Researcher: The target is a bacterial helix-turn-helix domain-containing protein: MTEAEVTTRARTDRDARPMSRKHLGDFHRVSLTPNEVRAIRRQSGLSQAAFAARYGLNARTLQDWEQGRAQPDGPARAYLLVILREPRAVERALAAKG

The starting binder is a nanobody, numbered sequentially along its chain: QVQLVETGGGLVQAGGSLRLSCATSGFTGRVILIGWYRQAPGKERELVASIFLGRYIRYADSVKGRFTISRDNAKNTISLEMNSLKPDDTAVYYCNIDISSGPYGNNWGQGTQVTVSS

Co-folded model of the target and the binder:
């Protein structure tokens, strides 16, 4: 009888898996910081009020994001990234008659 | 204290190529946004290309497929490869950055002139 049945568990190399920077990076990638939201807006050249009006956002909400009083949630973050990458497509979609 | 020095501009015939460089210095913190902008006489400055968070790349519609933005973090250099140049690309080209811990995007260098003859 082997008293060292631990030998089978010794194959584990869970210590070889480092604390992943991926886990820390994923947390940052899920949200936008105040300065990141501001950079997206400033790239457009628009004031907070004009940016909010252009893209159908609440100006007070945008102000809160840029000041760190609130964070964009998942859908809002995705929308800001779409604005960043395809501002003309967003503008065309929002200008469609409906 | 962000310093931006644009180089690589010049006179080139339509269909030609240029590569612009931007040396960046005088800042600490994470780079959020880098970009190339241009301003033609009598027009407003416009975005040409940008990289957000080192990942999300955007090009103006007028330059898609012809221009490529890149960054070399080790050398603090931002580049713009411009191919298939057209007379409408004639402008002064500027680079800019936004950073996590300092003043954002308010400093502009002198730029570099690109002139495309027909």
């Amino acid at each position: 009888m082997t008293e060292a049945e631990v030998t089978t568990r010794a194959r584990t190399d869970r210590d070889a898996r480092p604390m992943s920077r991926k886990h820390l990076g994923d947390f940052h990638r899920v949200s936008l910081t105040p300065n990141e939201v501001r950079a997206i807006r400033r790239q457009s050249g628009l004031s907070q009020a004009a940016f909010a009006a252009r893209y159908g956002l609440n100006a007070r909400t945008l102000q809160d994001w840029e000041q760190g009083r609130a964070q964009p949630d998942g859908p809002a973050r995705a929308y800001l990234l779409v604005i960043l990458r395809e501002p003309r497509a967003v503008e065309r979609a929002l200008a469609a008659k409906g | 204290q962000v310093q931006l020095v644009e180089t690589g501009g010049g006179l080139v015939q339509a269909g030609g190529s240029l590569r612009l460089s931007c040396a960046t210095s005088g800042f600490t913190g994470r780079v959020i946004l880098i970009g190339w902008y241009r301003q033609a006489p009598g027009k407003e400055r416009e975005l040409v290309a940008s990289i957000f968070l080192g990942r999300y790349i955007r090009y103006a519609d007028s330059v898609k497929g012809r221009f490529t933005i890149s960054r070399d973090n080790a050398k603090n250099t931002i580049s713009l490869e411009m191919n298939s140049l057209k007379p409408d690309d004639t402008a002064v080209y500027y680079c800019n950055i936004d950073i996590s811990s300092g003043p954002y995007g308010n400093n502009w260098g002198q730029g570099t002139q690109v002139t495309v003859s027909s």

Modeller: All structures and binding outcomes here are predictions from modelled complexes, not measurements.

Researcher: If Arg30→Ile goes into the binder's CDR1, is the complex more or less stable?

Modeller: Less stable, by prediction. Binder Arg30 forms a salt bridge with target Glu36, which isoleucine cannot make. Losing the charge may be the cost, though the variant has no reliable pose to inspect. The starting design remains the template, meaning the best design so far.

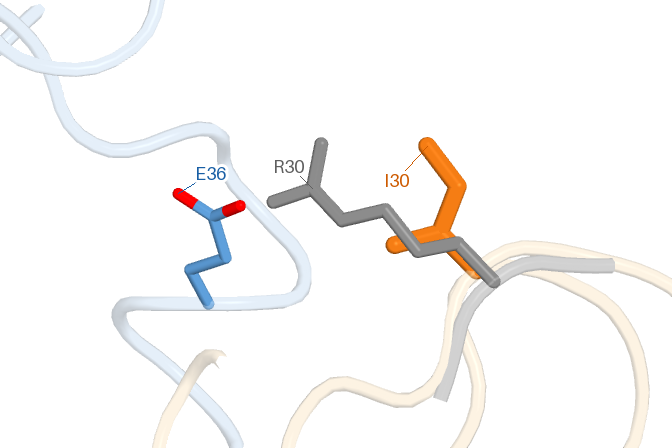
Arg30→Ile laid onto the earlier pose near target Glu36, with the old side chain gray, the new one orange and target residues blue. Each close-up shows one of several predicted models, with close polar atoms joined by dashes; the text counts only contacts that most of the models share.

Researcher: My colleague thinks Leu33→Phe with Gly105→Ser binds more poorly than the template. Is that true?

Modeller: No, it is predicted to bind more strongly. In CDR1, Phe33 keeps leucine's packing against target Ala39 and Gln43 and also reaches Arg42. In CDR3, Ser105 loses glycine's backbone hydrogen bond to that arginine, but the pose shifts and framework Tyr37 supplies a hydrogen bond instead. Binder Leu47 gains target Gly45, while binder Phe52 trades target Leu32, Glu36 and Leu81 for Ala39. Neither substitution can be credited alone, and both enter the template.

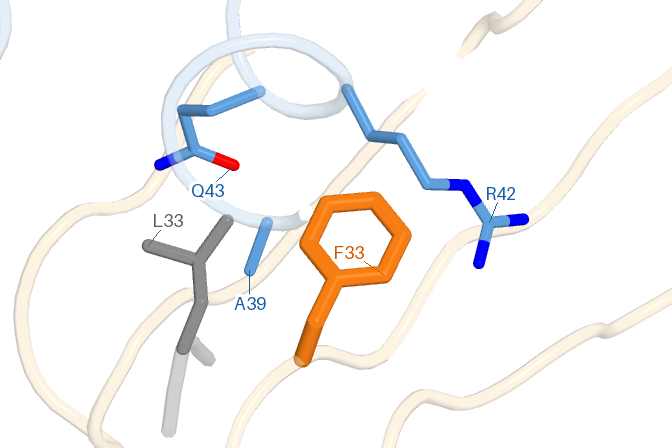
Leu33→Phe with target Ala39, Arg42 and Gln43.

Researcher: Is binding increased, decreased or unchanged by Val31→Ser?

Modeller: Greatly decreased, in the prediction. Neither residue at this CDR1 position steadily touches the target, so contacts don't explain it. Valine may support the loop's shape, and it stays.

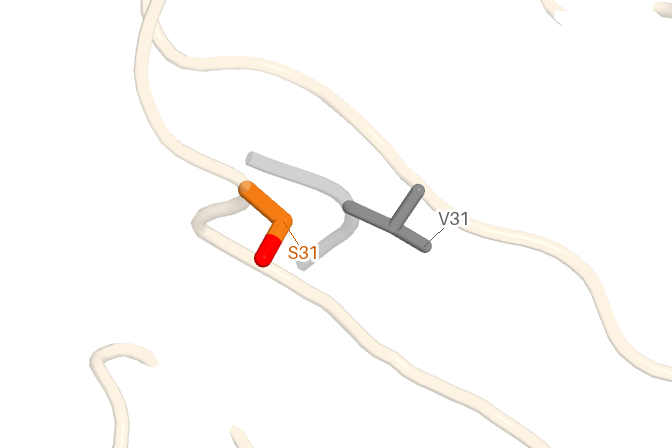
Val31→Ser, with no target residue close enough to draw.

Researcher: Should I prioritize Arg30→Tyr when choosing binders to make?

Modeller: No, predicted binding falls. In this template Arg30 has no stable target contact, and tyrosine only grazes target Leu24 in a shifted pose. The positive charge may help even without a fixed partner.

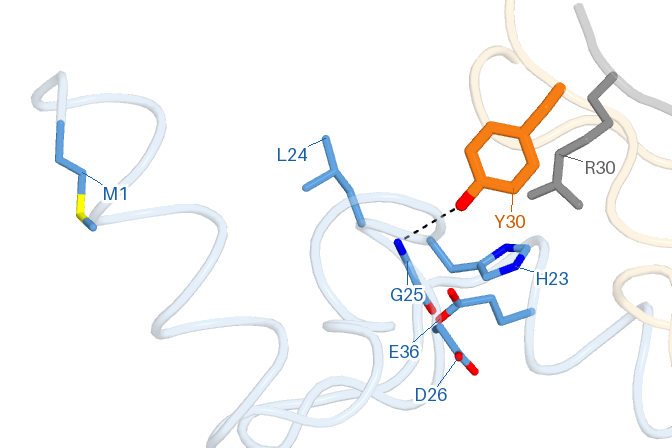
Arg30→Tyr with target residues including Leu24, Asp26 and Glu36.

Researcher: Would Ser100→Leu in CDR3 make the complex more or less stable?

Modeller: Less stable, as modelled. Serine lightly touches target Thr33 and Asn35. Leucine makes a backbone hydrogen bond to Thr33 and lies against target Glu36 as the pose shifts. A hydrophobic side chain beside a carboxylate may be a poor trade despite the added contacts, and Ser100 stays.

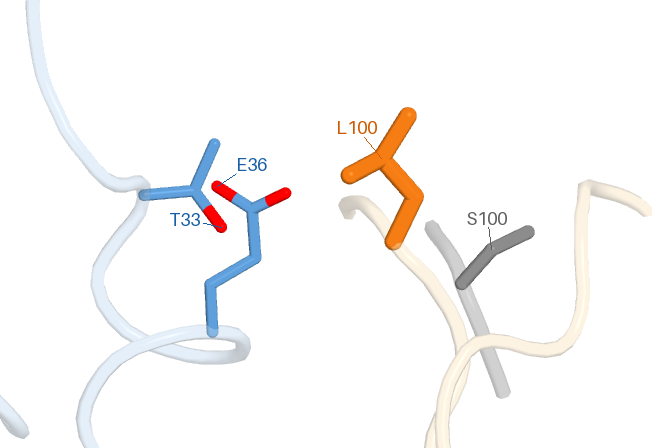
Ser100→Leu with target Thr33 and Glu36.

Researcher: My colleague expects Ile32→Val to weaken binding. Do you agree?

Modeller: Yes, the prediction supports your colleague. Ile32 in CDR1 rests against target Asn35, Glu36 and Ala39, whereas valine, one carbon shorter, only brushes them. A salt bridge appears between binder Asp61 and target Arg88, but apparently cannot offset the looser packing.

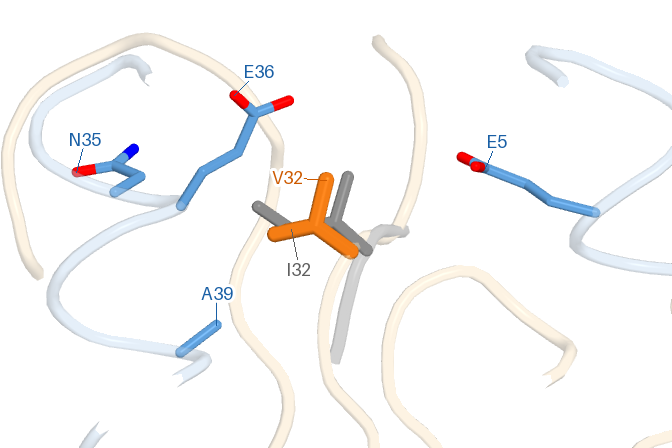
Ile32→Val, with the old binder laid onto the new pose near target Asn35, Glu36 and Ala39.

Researcher: How would you classify the effect of Phe33→Thr with Ser50→Gln?

Modeller: Predicted binding is greatly decreased. In the template, Phe33 covers target Ala39, Arg42 and Gln43, and Ser50 in CDR2 hydrogen-bonds to Gln43. The variant cannot be placed with confidence. Losing the ring, lengthening residue 50, or both could be responsible.

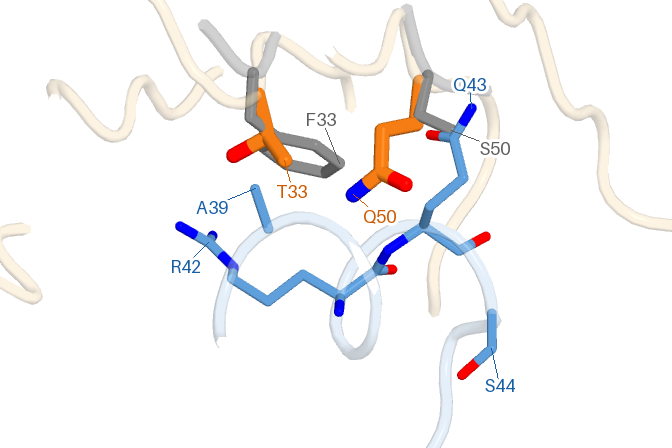
Phe33→Thr and Ser50→Gln laid onto the earlier pose near target Ala39, Arg42, Gln43 and Ser44.

Researcher: Should I prioritize Ser50→Asn on its own?

Modeller: No, predicted binding falls sharply, and no dependable pose emerges. Asparagine can form hydrogen bonds too, so polarity alone seems insufficient. Its larger amide probably fits badly where serine meets target Gln43. The template keeps Ser50.

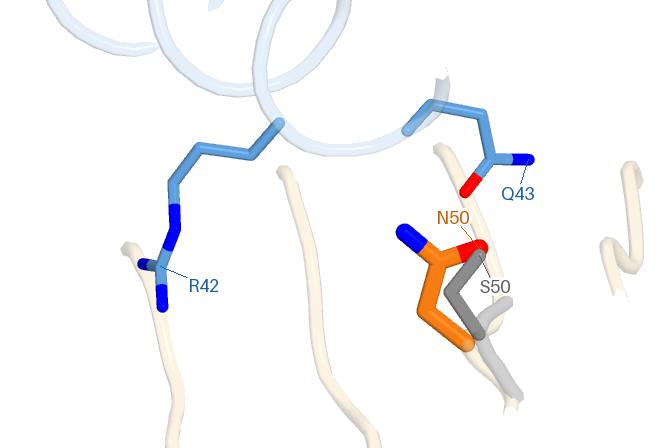
Ser50→Asn laid onto the earlier pose near target Arg42 and Gln43.

Researcher: With Tyr56→Lys and Tyr104→Phe, is the complex more or less stable?

Modeller: It is predicted to be less stable. In CDR2, Tyr56 packs against target Leu84 and Arg85 and hydrogen-bonds to the latter. In the shifted pose, lysine retains only the backbone hydrogen bond to target Gln43. In CDR3, Phe104 lies against target Arg38 just as tyrosine does. That points toward position 56, where a positive charge may suit Arg85 poorly, but the pair doesn't isolate it.

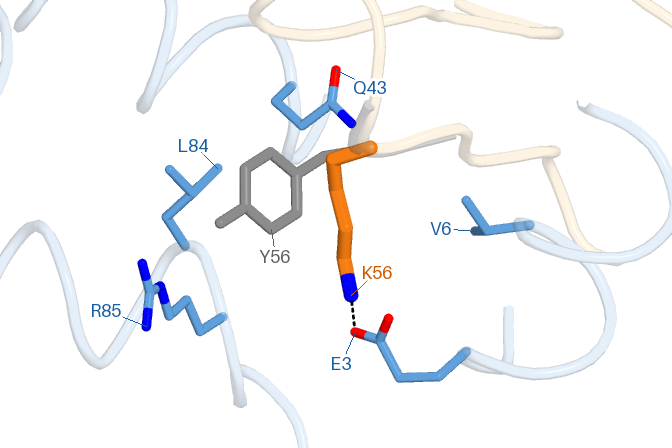
Tyr56→Lys, with the old binder laid onto the new pose near target Gln43, Leu84 and Arg85.

Researcher: Is my colleague right that Phe33→Gly with Tyr56→Leu binds more poorly?

Modeller: Yes, according to the prediction. The binder adopts a different pose: Gly33 merely skims target Phe27, and Leu56 sits on target Asn35 and Glu36 instead of Leu84 and Arg85. Removing both rings plausibly takes away packing that orients the binder, though their shares can't be separated.

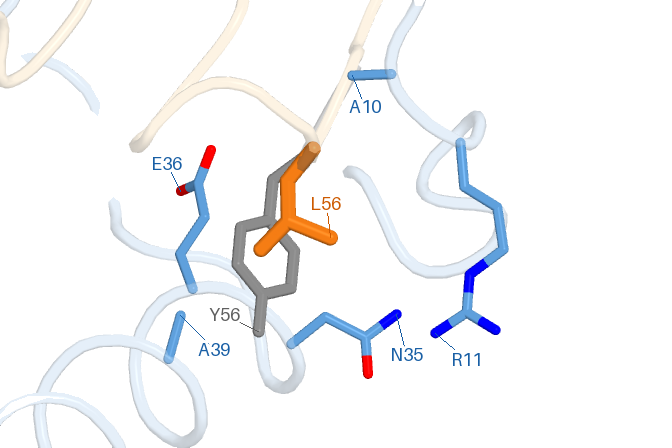
Tyr56→Leu, with the old binder laid onto the new pose near target Asn35, Glu36 and Ala39.

Researcher: Does Tyr104→Gly leave binding increased, decreased or unchanged?

Modeller: Increased, as computed. Tyrosine's packing against target Arg38 gives way to faint contact with Asn35 and Arg38. As the pose shifts, binder Ser105 gains a backbone hydrogen bond to Arg38 and binder Phe52 regains target Glu36, while binder Arg58 leaves target Gln43. Removing the ring may let CDR3 settle more favorably. Gly104 joins the template.

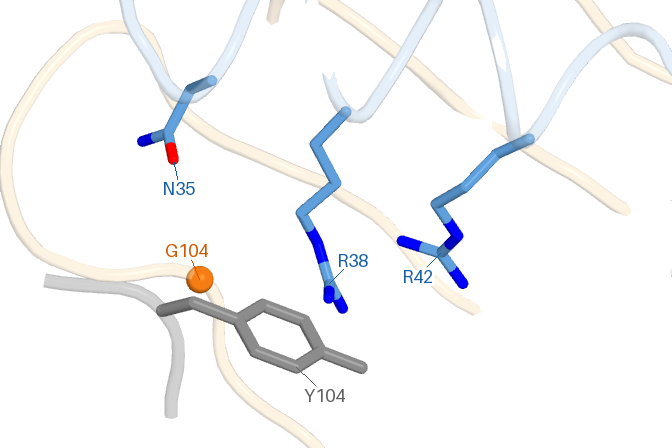
Tyr104→Gly with target Asn35, Arg38 and Arg42.

Researcher: Does Arg58→Thr in CDR2 deserve priority?

Modeller: Not particularly, as predicted binding is about the same. Arginine hydrogen-bonds to the backbone of target Leu84, while threonine just grazes target Gln43. The pose shifts, parting binder Leu47 from Gln43 and breaking binder Tyr56's hydrogen bond to target Arg85. The contacts don't explain why these losses cost so little. Arg58 stays.

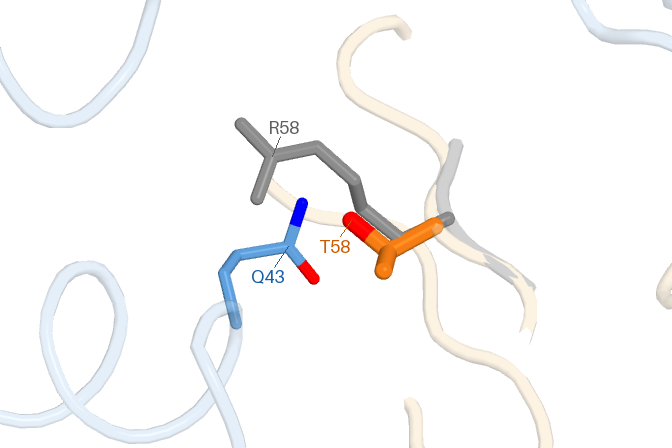
Arg58→Thr, with the old binder laid onto the new pose near target Gln43.

Researcher: Would Phe52→Thr in CDR2 give a more or less stable complex?

Modeller: More stable, by prediction. Phenylalanine spans target Glu36, Ala39, Ile40, Gln43 and Leu84. Threonine keeps Ala39, Gln43 and Leu84 and adds a hydrogen bond to Gln43. The pose shifts, bringing binder Ile32 onto Ala39, Leu53 onto Leu84 and Arg58 onto Gln43. That glutamine loses its packing with binder Phe33 and its hydrogen bonds with binder Ser50 and Tyr56. A small polar residue may seat its neighbors better, and Thr52 enters the template.

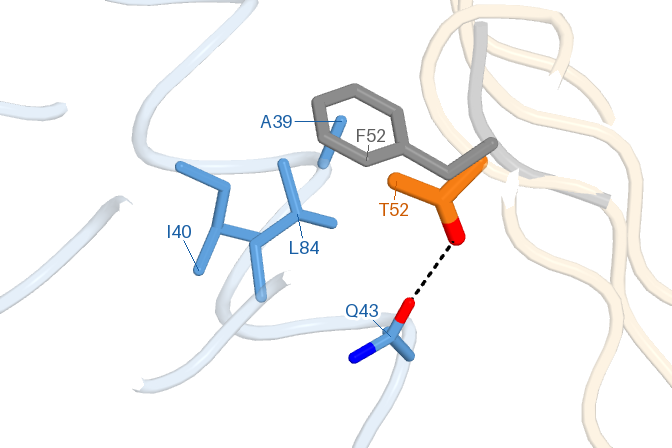
Phe52→Thr, with the old binder laid onto the new pose near target Ala39, Ile40, Gln43 and Leu84.

Researcher: My colleague suspects Asn96→Glu in CDR3 weakens binding. What is your opinion?

Modeller: The prediction agrees with your colleague. A hydrogen bond to target Arg42 becomes a salt bridge, but target Arg38 loses both its packing with binder Asp98 and its backbone hydrogen bond with binder Ser105. Another acid near Asp98 may disturb the loop more than the salt bridge repays. Asn96 stays.

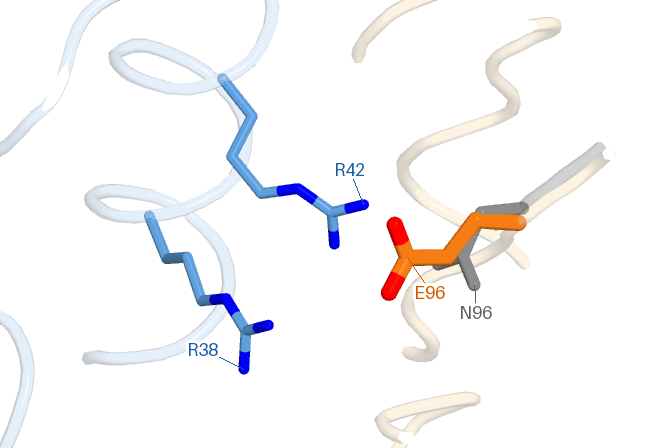
Asn96→Glu with target Arg38 and Arg42.

Researcher: How do you classify the effect of Arg30→Lys?

Modeller: Essentially unchanged in predicted binding. Arginine now only brushes target Glu36, and lysine has no lasting contact. Since isoleucine and tyrosine fare worse in earlier templates, charge may matter more here than exact shape. The template retains arginine.

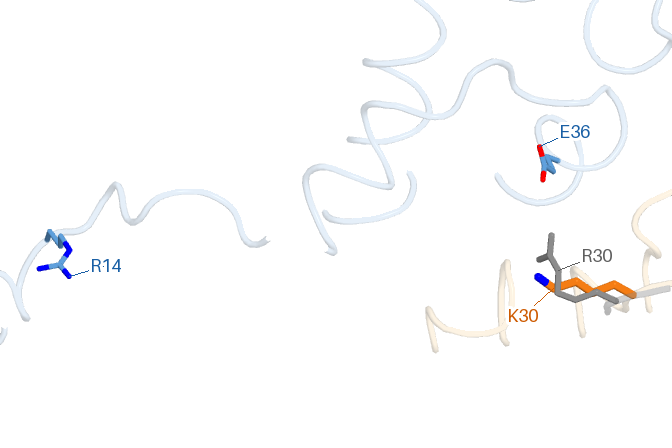
Arg30→Lys with target Arg14 and Glu36.

Researcher: Should I prioritize Ile32→Tyr with Gly54→Trp?

Modeller: No, binding is expected to fall. Tyr32 keeps target Asn35 and Glu36 but loses Ala39. In CDR2, Trp54 reaches target Glu36, Ile40 and Leu84, where glycine has no steady contact. The pose shifts: binder Thr52 and Leu53 leave Leu84, and target Gln43 loses its Thr52 hydrogen bond while regaining binder Phe33, Ser50 and Tyr56. The added bulk seems to undo the seating that accompanies Thr52, though either substitution could be responsible.

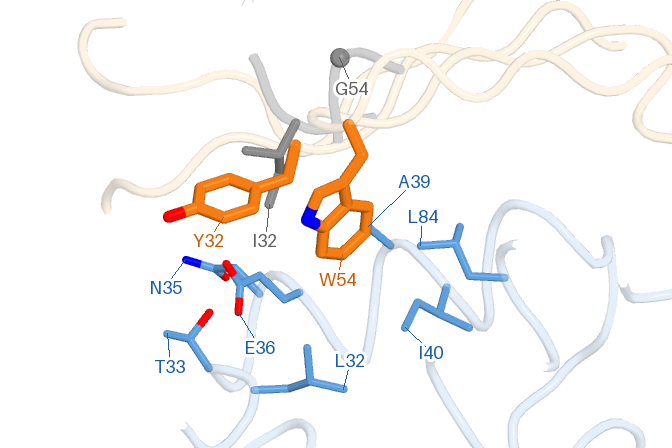
Ile32→Tyr and Gly54→Trp, with the old binder laid onto the new pose near target Asn35, Glu36, Ala39, Ile40 and Leu84.

Researcher: If Gly104→Leu goes in, is the complex more or less stable?

Modeller: About equally stable, as modelled. Glycine hardly reaches target Arg38, while leucine packs against Asn35 and Arg38 without evident benefit. The earlier gain here therefore seems to come from removing tyrosine rather than from glycine's flexibility. Gly104 stays.

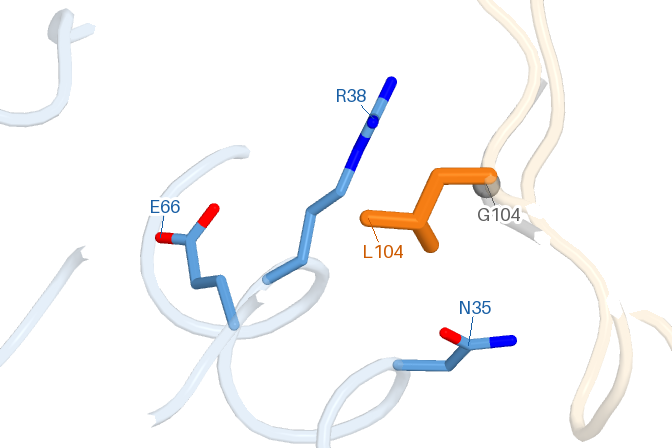
Gly104→Leu with target Asn35, Arg38 and Glu66.

Researcher: Which design is best overall?

Modeller: The template carrying Leu33→Phe, Phe52→Thr, Tyr104→Gly and Gly105→Ser. It is predicted to bind far better than the start, with a confidently modelled interface. Its sequence is: QVQLVETGGGLVQAGGSLRLSCATSGFTGRVIFIGWYRQAPGKERELVASITLGRYIRYADSVKGRFTISRDNAKNTISLEMNSLKPDDTAVYYCNIDISSGPGSNNWGQGTQVTVSS

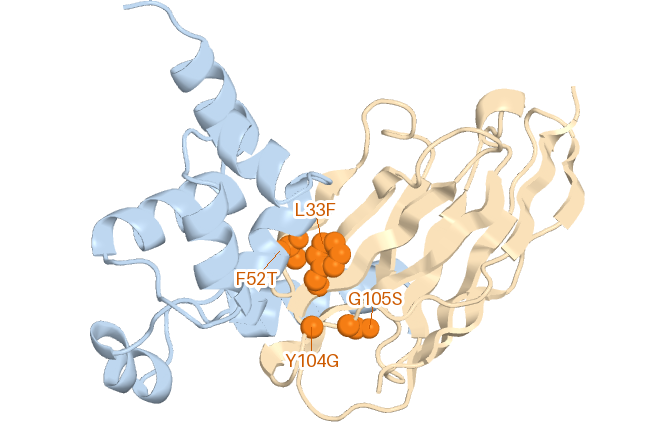
The whole final complex, with the target pale blue, the binder pale orange and side chains that differ from the start as orange spheres.

Researcher: What does this target want from a binder?

Modeller: The predictions favor close packing along the target helix from Asn35 to Gln43. Hydrophobic binder Ile32 and Phe33 cover Ala39 there, and a small polar threonine at binder position 52 hydrogen-bonds to Gln43. Target Arg38 and Arg42 take salt bridges from binder Asp98, supported by neutral hydrogen-bonding partners in binder Tyr37, Asn96 and the Ser105 backbone. At a second patch, binder Leu53 and aromatic Tyr56 cover target Leu84, Tyr56 also engages target Arg85, and binder Asp61 pairs with target Arg88.

Elsewhere in the binder, the predictions favor a positive charge at 30, valine at 31 and serine at 50 and 100. Position 58 tolerates threonine, and 104 accepts glycine or leucine. They argue against shortening Ile32, enlarging Ser50, placing glutamate at 96, or retaining the starting rings at 52 and 104. Extra contacts alone do not reliably improve predicted binding, especially when they displace neighboring ones.